The starting design is a 93-residue minibinder that lays a short strand alongside a strand of its target, a DUF370 domain-containing protein from Carboxydothermus, and rests its third helix on an adjoining surface. All structures here are modelled, so every effect on binding is a prediction rather than a measurement.

Target sequence: MFLHLGSDVVVPGKEVIGIFDIETFSAKDYGRLLSHFSFKLPVEKIGEEPFKSLVLTNNKIFLTQISSLTLKKRWENLELFYEEEDCR

Starting design: QLEKFYFPSSRLRKKYEEIYEQGLLSPKEAEKAIQELMEIFLEEQDEAERIAKELGEPLPFRFSDEDIKLIMELAIKMLQKEKEEEEKKKKNQ

Backbone model:
């Protein structure tokens, strides 16, 4: 199961920890998250600013122009597809 | 409804949704919610490490308690903000 983050970038779904809507983040909270993790995980920017979502994985942070709502819908569609296969 | 933050883990997501449905949280309730989410994350992280070792795969990055606490604090803050916006809409009618 893979989640598309734009610009032909995909991540294995099992690696995804959380998806943040950074458009509604305060500058303080955005700064806290990035300053805390930037020395632990590489940050990959997909496309150009402004970014709408931060995708935290267990090996990398992605900044993407795709909204958190769109990424949520993509994930839910993947879960529904794989759950039907597993139930067979 | 929950658009500001999303957990791909179904276990974490179900707990997060349950917390949202409780309503606005007192500081004590928020702290409890953070701890509950942290416990689930730690269990899932330990399981992922065990599976990687059994398969001979590289171990994933291991989040510390401090890392996990920050993640869950921000997740609960986003949840509270979304709930406050819902309450504000009702009040401003």
């Amino acid at each position: 199961m893979f989640l598309h983050l734009g610009s032909d970038v995909v991540v294995p779904g099992k690696e995804v920890i959380g998806i943040f809507d950074i458009e509604t983040f305060s500058a303080k909270d955005y700064g806290r998250l990035l300053s805390h993790f930037s020395f632990k995980l590489p940050v990959e920017k997909i496309g150009e600013e402004p970014f709408k979502s931060l995708v935290l994985t267990n090996n990398k942070i992605f900044l993407t122009q795709i909204s958190s709502l769109t990424l949520k819908k993509r994930w839910e569609n993947l879960e529904l597809f794989y759950e039907e296969e597993d139930c067979r | 409804q929950l658009e500001k933050f999303y957990f791909p883990s179904s276990r974490l997501r179900k707990k997060y949704e349950e917390i949202y449905e409780q309503g606005l949280l007192s500081p004590k309730e928020a702290e409890k919610a953070i701890q509950e989410l942290m416990e689930i994350f730690l269990e899932e992280q330990d399981e992922a490490e065990r599976i990687a070792k059994e398969l001979g795969e590289p171990l994933p990055f291991r989040f510390s308690d401090e890392d996990i606490k920050l993640i869950m604090e921000l997740a609960i803050k986003m949840l509270q903000k979304e709930k406050e916006e819902e309450e504000k809409k009702k009040k401003n009618q």

On the binder's strand, Phe5 and Tyr6 meet the target around Ile19. Binder Phe61, Phe63 and Ile71 cover a hydrophobic patch that includes target Phe37, Leu41 and Leu56, while the third helix forms salt bridges to target Asp29, Arg32 and Lys40. Each trial mutates the incumbent, the best binder so far.

Q: What happens on changing glutamate 3 to aspartate and lysine 4 to valine?

A: Predicted affinity decreases, and the starting design stays. These loop residues lose backbone hydrogen bonds to target Ser68 and Asp21, along with packing against target Leu69. The shorter aspartate or branched valine may favor a different path into the strand.

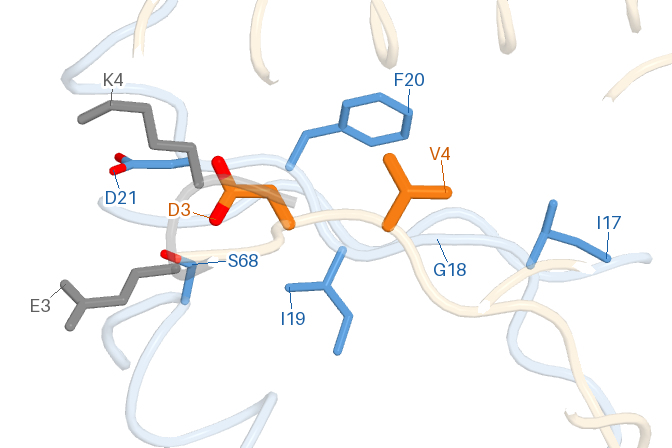
Lysine 4 to valine and glutamate 3 to aspartate, with the old binder overlaid on the new pose, old side chains gray, new ones orange, and target residues including Asp21 and Ser68 blue. Here and below, any dashes link polar atoms that lie close in one sampled model; the text follows the consensus of the predictions, so the two can differ.

Q: What about arginine 13 to lysine, phenylalanine 61 to tyrosine and aspartate 67 to asparagine?

A: A large predicted loss rules the set out. Lys13 and Tyr61 preserve their predecessors' contacts. In the third helix, neutral Asn67 still hydrogen-bonds to target His36 but gives up the salt bridge to target Lys40, making the missing charge a likely cause.

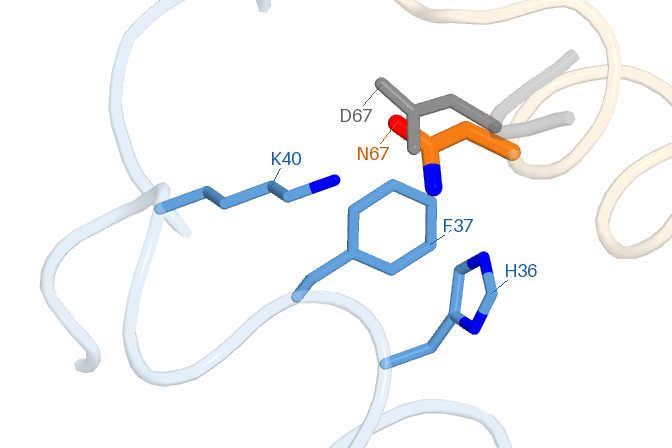
Aspartate 67 to asparagine, beside target His36, Phe37 and Lys40.

Q: How do phenylalanine 41 to lysine, aspartate 67 to tyrosine and glutamate 73 to glutamine fare?

A: They are predicted to diminish binding sharply and are dropped. The third helix loses its salt bridges to target Lys40 and Arg32, while Lys41, in the second helix, brings a charged side chain against hydrophobic target Ile17. Any of these could contribute.

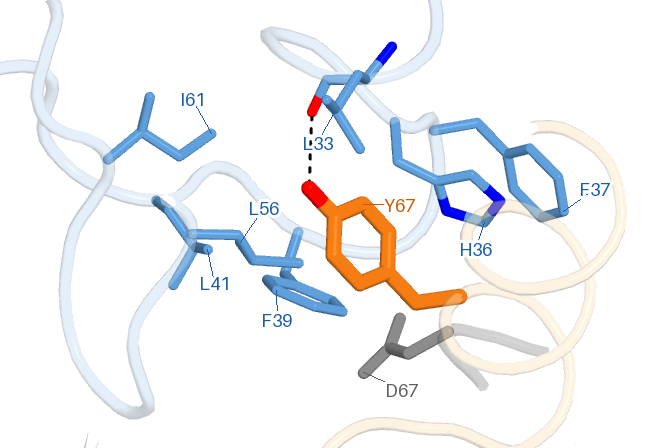
Aspartate 67 to tyrosine, with target His36, Phe37 and Leu41.

Q: What follows from tyrosine 6 to glutamine, serine 10 to histidine and methionine 78 to arginine?

A: Predicted affinity decreases steeply, so the incumbent stands. Tyr6 pairs its backbone with target Ile19 and nestles against target Lys72 and Trp75; Gln6 does neither. Arg78 leaves target Phe25, and position 10 makes no lasting contact either way. The pose shifts and the opening loop loses its hydrogen bonds, perhaps for want of hydrophobic anchors.

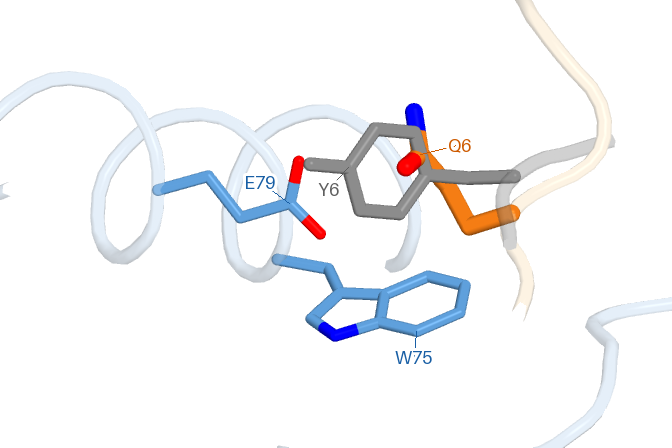
Tyrosine 6 to glutamine, with target Trp75 and Glu79 and the old binder overlaid on the new pose.

Q: And leucine 70 to tyrosine with leucine 74 to tyrosine?

A: The pair brings a predicted loss and is discarded. Both rings find contacts, Tyr74 moving to target Phe20 and Phe25, but binder Glu73 loses its bridge to target Arg32 and binder Met78 parts from target Phe25. The extra bulk may unseat neighbors along the helix.

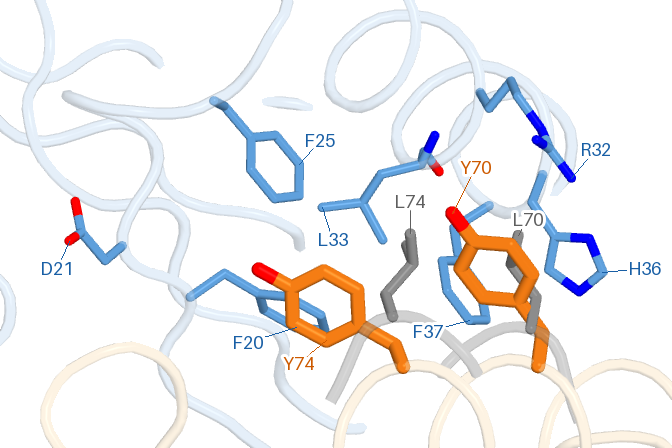
Leucines 70 and 74 to tyrosine, among target Phe20, Phe25, Leu33 and His36.

Q: What comes of phenylalanine 5 to serine, proline 8 to leucine and serine 64 to valine?

A: Predicted affinity is about unchanged, and the incumbent remains. Ser5 sheds packing against target Gly18 and Ile19, whereas Leu8, just past the strand, adds a backbone hydrogen bond to target Ile17. These effects may cancel. Position 64 still only grazes the target.

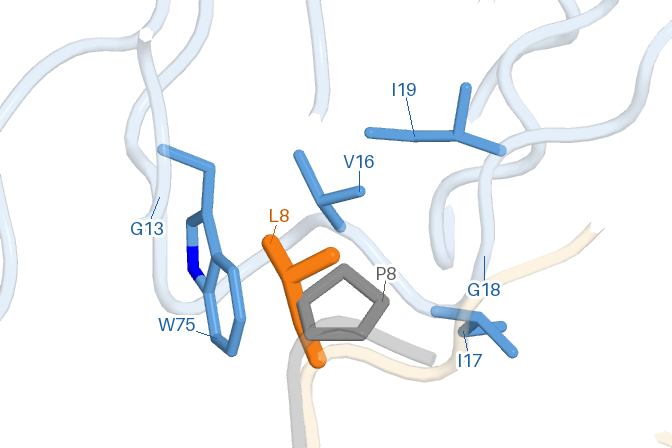
Proline 8 to leucine, near target Val16, Ile17 and Trp75.

Q: What do phenylalanine 5 to leucine and serine 10 to valine do?

A: They leave predicted binding about level and are not kept. Leu5 packs only against target Phe20, which binder Met78 now also reaches, and Val10 stays off the interface. A ring at position 5 appears dispensable.

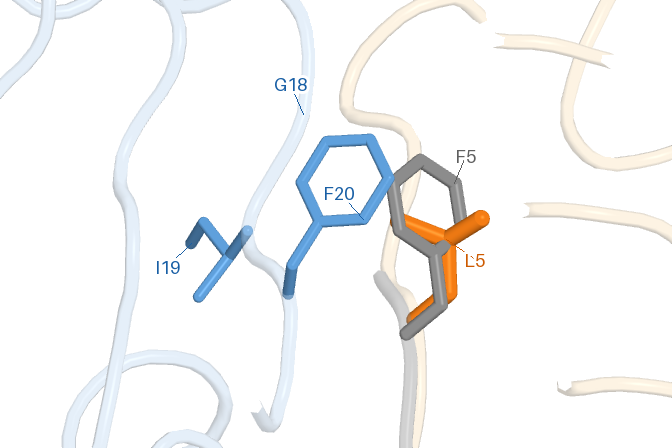
Phenylalanine 5 to leucine, with target Gly18, Ile19 and Phe20.

Q: What about phenylalanine 5 to tyrosine, tyrosine 6 to arginine and proline 8 to tryptophan?

A: The predicted loss is large, and none carries forward. The pose shifts, Tyr5 comes away, and Arg6 trades the pairing with target Ile19 for contact with target Lys14. A positive charge probably suits the site beside target Lys72 poorly, though the two larger rings may share the blame.

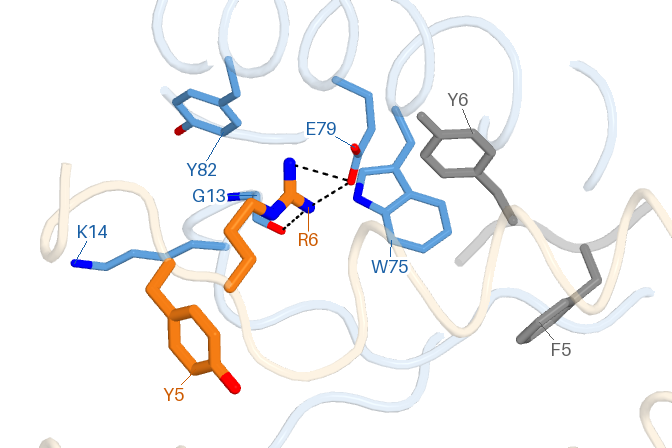
Tyrosine 6 to arginine and phenylalanine 5 to tyrosine, with target Lys14 and Trp75 and the old binder overlaid on the new pose.

Q: How does the design respond to glutamine 1 to glutamate and phenylalanine 7 to tyrosine?

A: Predicted affinity decreases, leaving the incumbent in place. Before and after, position 1 merely brushes target Lys72 and position 7 target Ile17. The contacts do not explain this result.

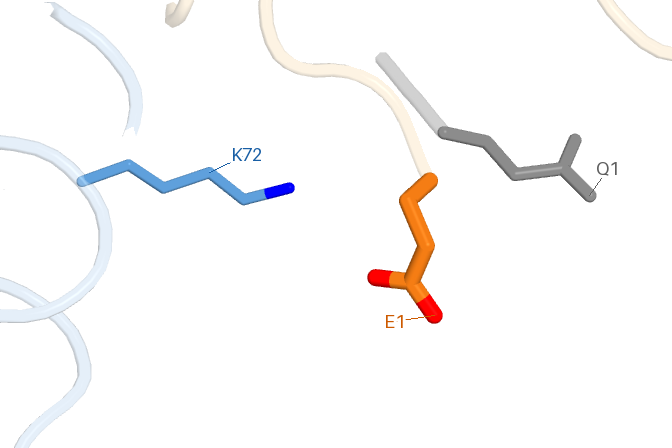
Glutamine 1 to glutamate, near target Lys72.

Q: And isoleucine 71 to valine with lysine 77 to arginine?

A: Little changes in predicted binding, so neither is adopted. The smaller Val71 still reaches target Phe37 and Leu56. Arg77 preserves the salt bridge to target Asp29, although it lies near the like charge of target Arg32.

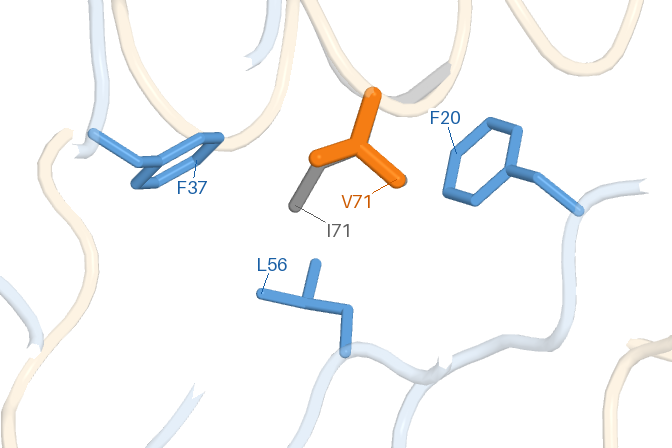
Isoleucine 71 to valine, with target Phe20, Phe37 and Leu56.

Q: What happens with tyrosine 6 to phenylalanine and proline 8 to glycine?

A: Predicted affinity increases, and this design becomes the incumbent. Phe6 holds target Ile19, Lys72 and Trp75 without needing a hydroxyl. Gly8 exchanges proline's packing for a backbone hydrogen bond to target Ile17. Unlike proline, glycine has a backbone NH, which may extend the strand pairing. Leu8 makes that bond too without a net predicted gain, however, and neither mutation is tested alone.

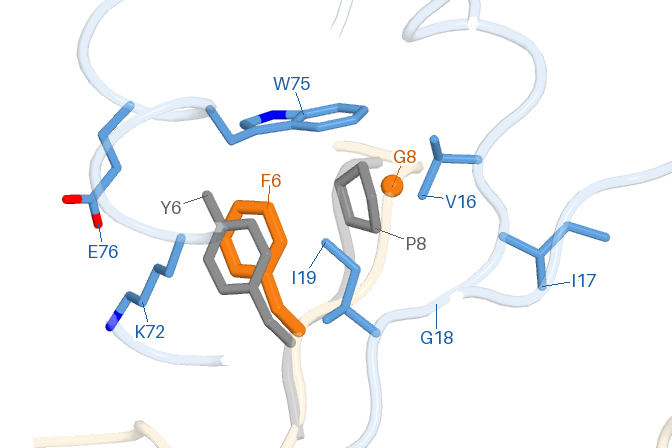
Tyrosine 6 to phenylalanine and proline 8 to glycine, with target Ile17, Ile19, Lys72 and Trp75.

Q: What follows from glutamate 3 to threonine, lysine 4 to histidine and proline 60 to glycine?

A: Predicted binding holds roughly steady, and the incumbent stays. The backbone bonds to target Ser68 and Asp21 survive. His4 adds hydrogen bonds to target Asp21 and Thr24, possibly offset by Thr3 losing touch with target Leu69. Position 60 remains peripheral.

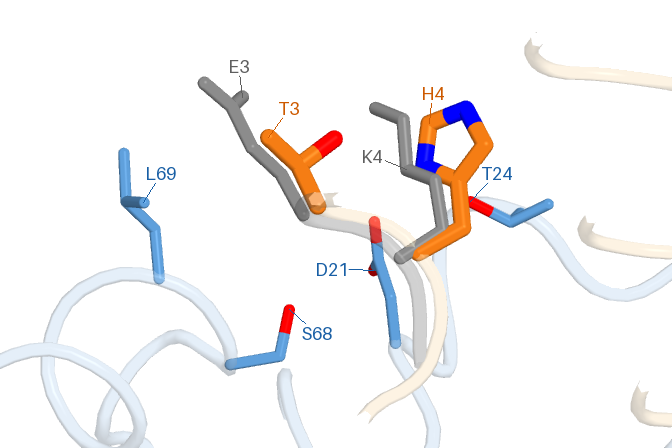
Lysine 4 to histidine and glutamate 3 to threonine, beside target Asp21, Thr24, Ser68 and Leu69.

Q: How do phenylalanine 7 to tyrosine and glutamate 73 to valine fare?

A: They produce a large predicted loss and are set aside. Tyr7 moves against target Ile19, Lys72 and Trp75, the incumbent's site for Phe6, and the opening loop loses its bonds to target Ser68 and Asp21. This suggests the strand slips out of register. Val73 also forfeits the bridge to target Arg32.

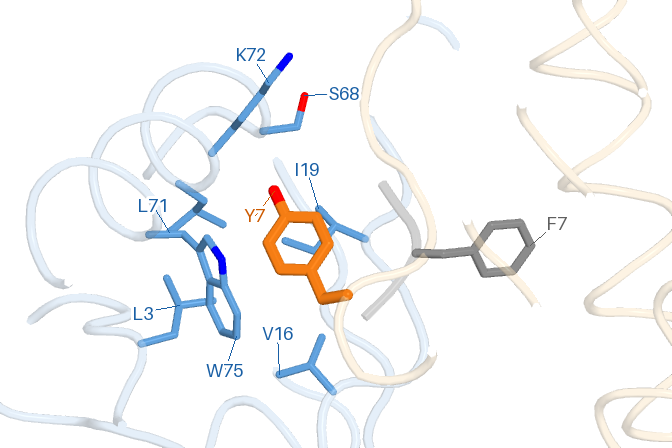
Phenylalanine 7 to tyrosine, among target Val16, Ile19, Lys72 and Trp75.

Q: What about glutamate 3 to glutamine, phenylalanine 7 to tyrosine and arginine 13 to tyrosine?

A: Predicted affinity decreases greatly, and the incumbent holds. None of the new residues keeps a stable contact, the first helix loses its salt bridge to target Glu79, and the opening loop's backbone bonds disappear. Tyr7 is common to three predicted losses, which casts suspicion on it without isolating it.

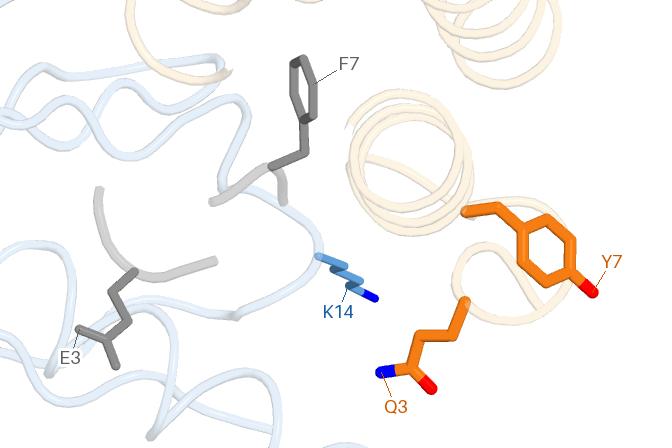
Phenylalanine 7 to tyrosine and glutamate 3 to glutamine, with target Lys14 and the old binder overlaid on the new pose.

Q: What comes of glutamate 3 to threonine, proline 60 to glycine and phenylalanine 61 to tyrosine?

A: Together they are predicted to boost binding, and all three join the incumbent. Thr3 retains glutamate's contacts. Tyr61 still lies against target Lys40 and Leu41 and regains a backbone bond to target Asn58, while binder Glu57 bridges to target Lys14 and binder Phe63 reaches target Leu56. Flexible Gly60 may help this loop settle. Each mutation appears earlier without a predicted gain, so context seems to matter.

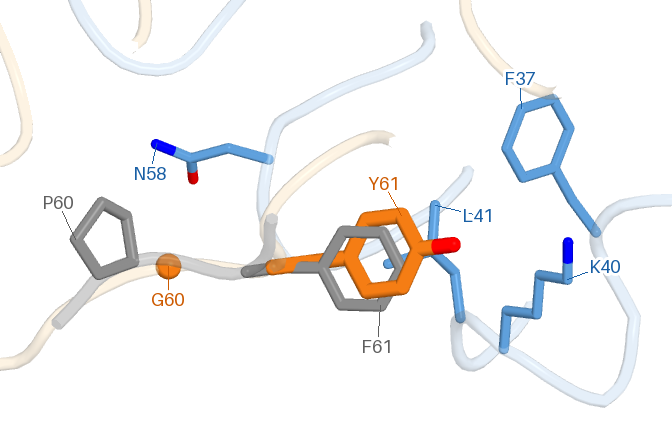
Phenylalanine 61 to tyrosine and proline 60 to glycine, near target Lys40, Leu41 and Asn58.

Q: And lysine 4 to histidine, glycine 8 to proline and methionine 78 to glutamine?

A: There is no clear change in predicted affinity, so none is retained. His4 keeps lysine's contacts. Pro8 loses the backbone pairing with target Ile17 but restores packing and hydrogen-bonds to target Trp75. Gln78 stays against target Phe25 and bonds to target Asp21 and Thr24. The new contacts plausibly compensate.

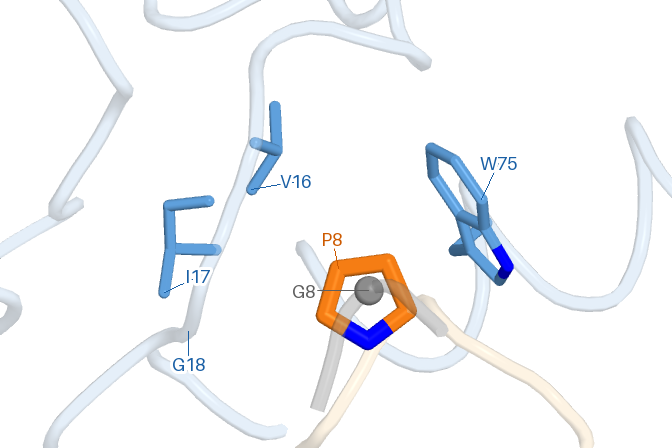
Glycine 8 to proline, with target Val16, Ile17 and Trp75.

Q: What do phenylalanine 6 to aspartate and methionine 78 to lysine do?

A: They are predicted to diminish binding severely and are rejected. Asp6 keeps its backbone bond but no longer packs against target Ile19 or Trp75, and its charge sits near target Glu76, probably causing repulsion. Lys78 largely withdraws from methionine's site, and the opening loop loses its hold on target Ser68 and Lys72.

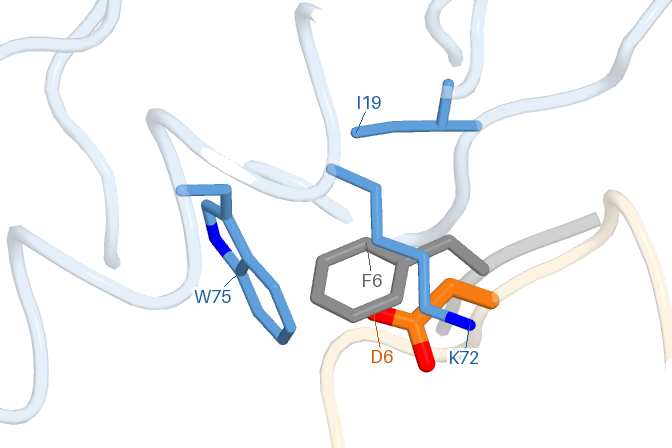
Phenylalanine 6 to aspartate, beside target Ile19, Lys72 and Trp75.

Q: What happens with phenylalanine 6 to tyrosine and glycine 8 to aspartate?

A: A large predicted loss leaves the incumbent unchanged. The pairing with target Ile17 and Ile19 disappears, as do bonds from the opening loop. Because Tyr6 sits well in the starting design, the likelier cause is Asp8, whose negative charge lies near target Glu79.

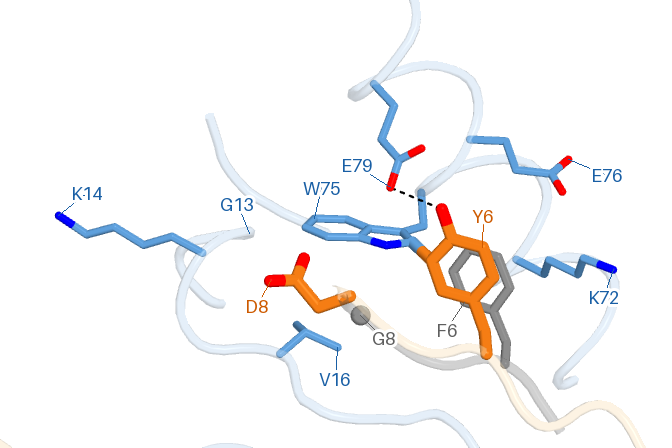
Phenylalanine 6 to tyrosine and glycine 8 to aspartate, with target Trp75, Glu76 and Glu79.

The best design overall carries Thr3, Phe6, Gly8, Gly60 and Tyr61. Its predicted binding is far better than the starting design's, and its interface is modelled with confidence.

Final design: QLTKFFFGSSRLRKKYEEIYEQGLLSPKEAEKAIQELMEIFLEEQDEAERIAKELGEPLGYRFSDEDIKLIMELAIKMLQKEKEEEEKKKKNQ

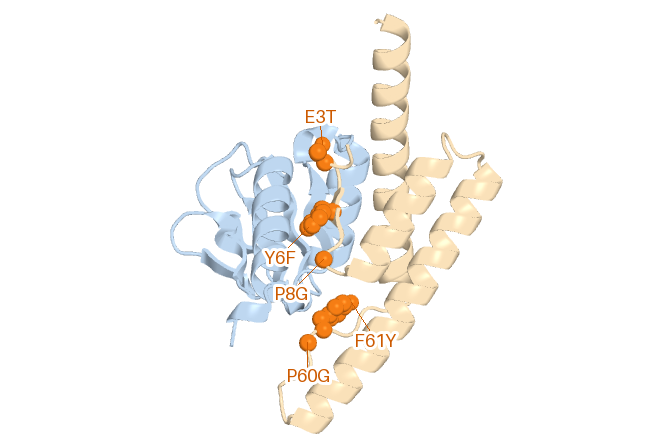
The whole final complex, with the target pale blue, the binder pale orange, and side chains that differ from the start as orange spheres.

The predictions favor a binder whose opening loop and strand form backbone hydrogen bonds to target Lys72, Ser68, Asp21, Ile19 and Ile17. Binder position 6 wants an aromatic ring against target Ile19, Lys72 and Trp75. Glycine suits position 8, where proline and leucine also appear tolerated, and position 5 accepts smaller side chains.

Further along, they favor aromatic residues at binder positions 61 and 63 and aliphatic ones at 70, 71 and 74, covering target Leu33, Phe37, Leu41 and Leu56, with methionine or glutamine at 78 against target Phe25. Complementary charges surround this packing: binder Arg13, Glu57, Asp67, Glu73 and Lys77 meet target Glu79, Lys14, Lys40, Arg32 and Asp29, respectively.

The cautions are inferences, since every trial combines mutations. On the binder, the predictions disfavor glutamine or a charged residue at 6, tyrosine at 7, aspartate at 8, a positive charge at 78, paired tyrosines at 70 and 74, and removal of the acids at 67 and 73. Most consistently, they disfavor changes that pull the opening loop and strand out of their backbone hydrogen bonds.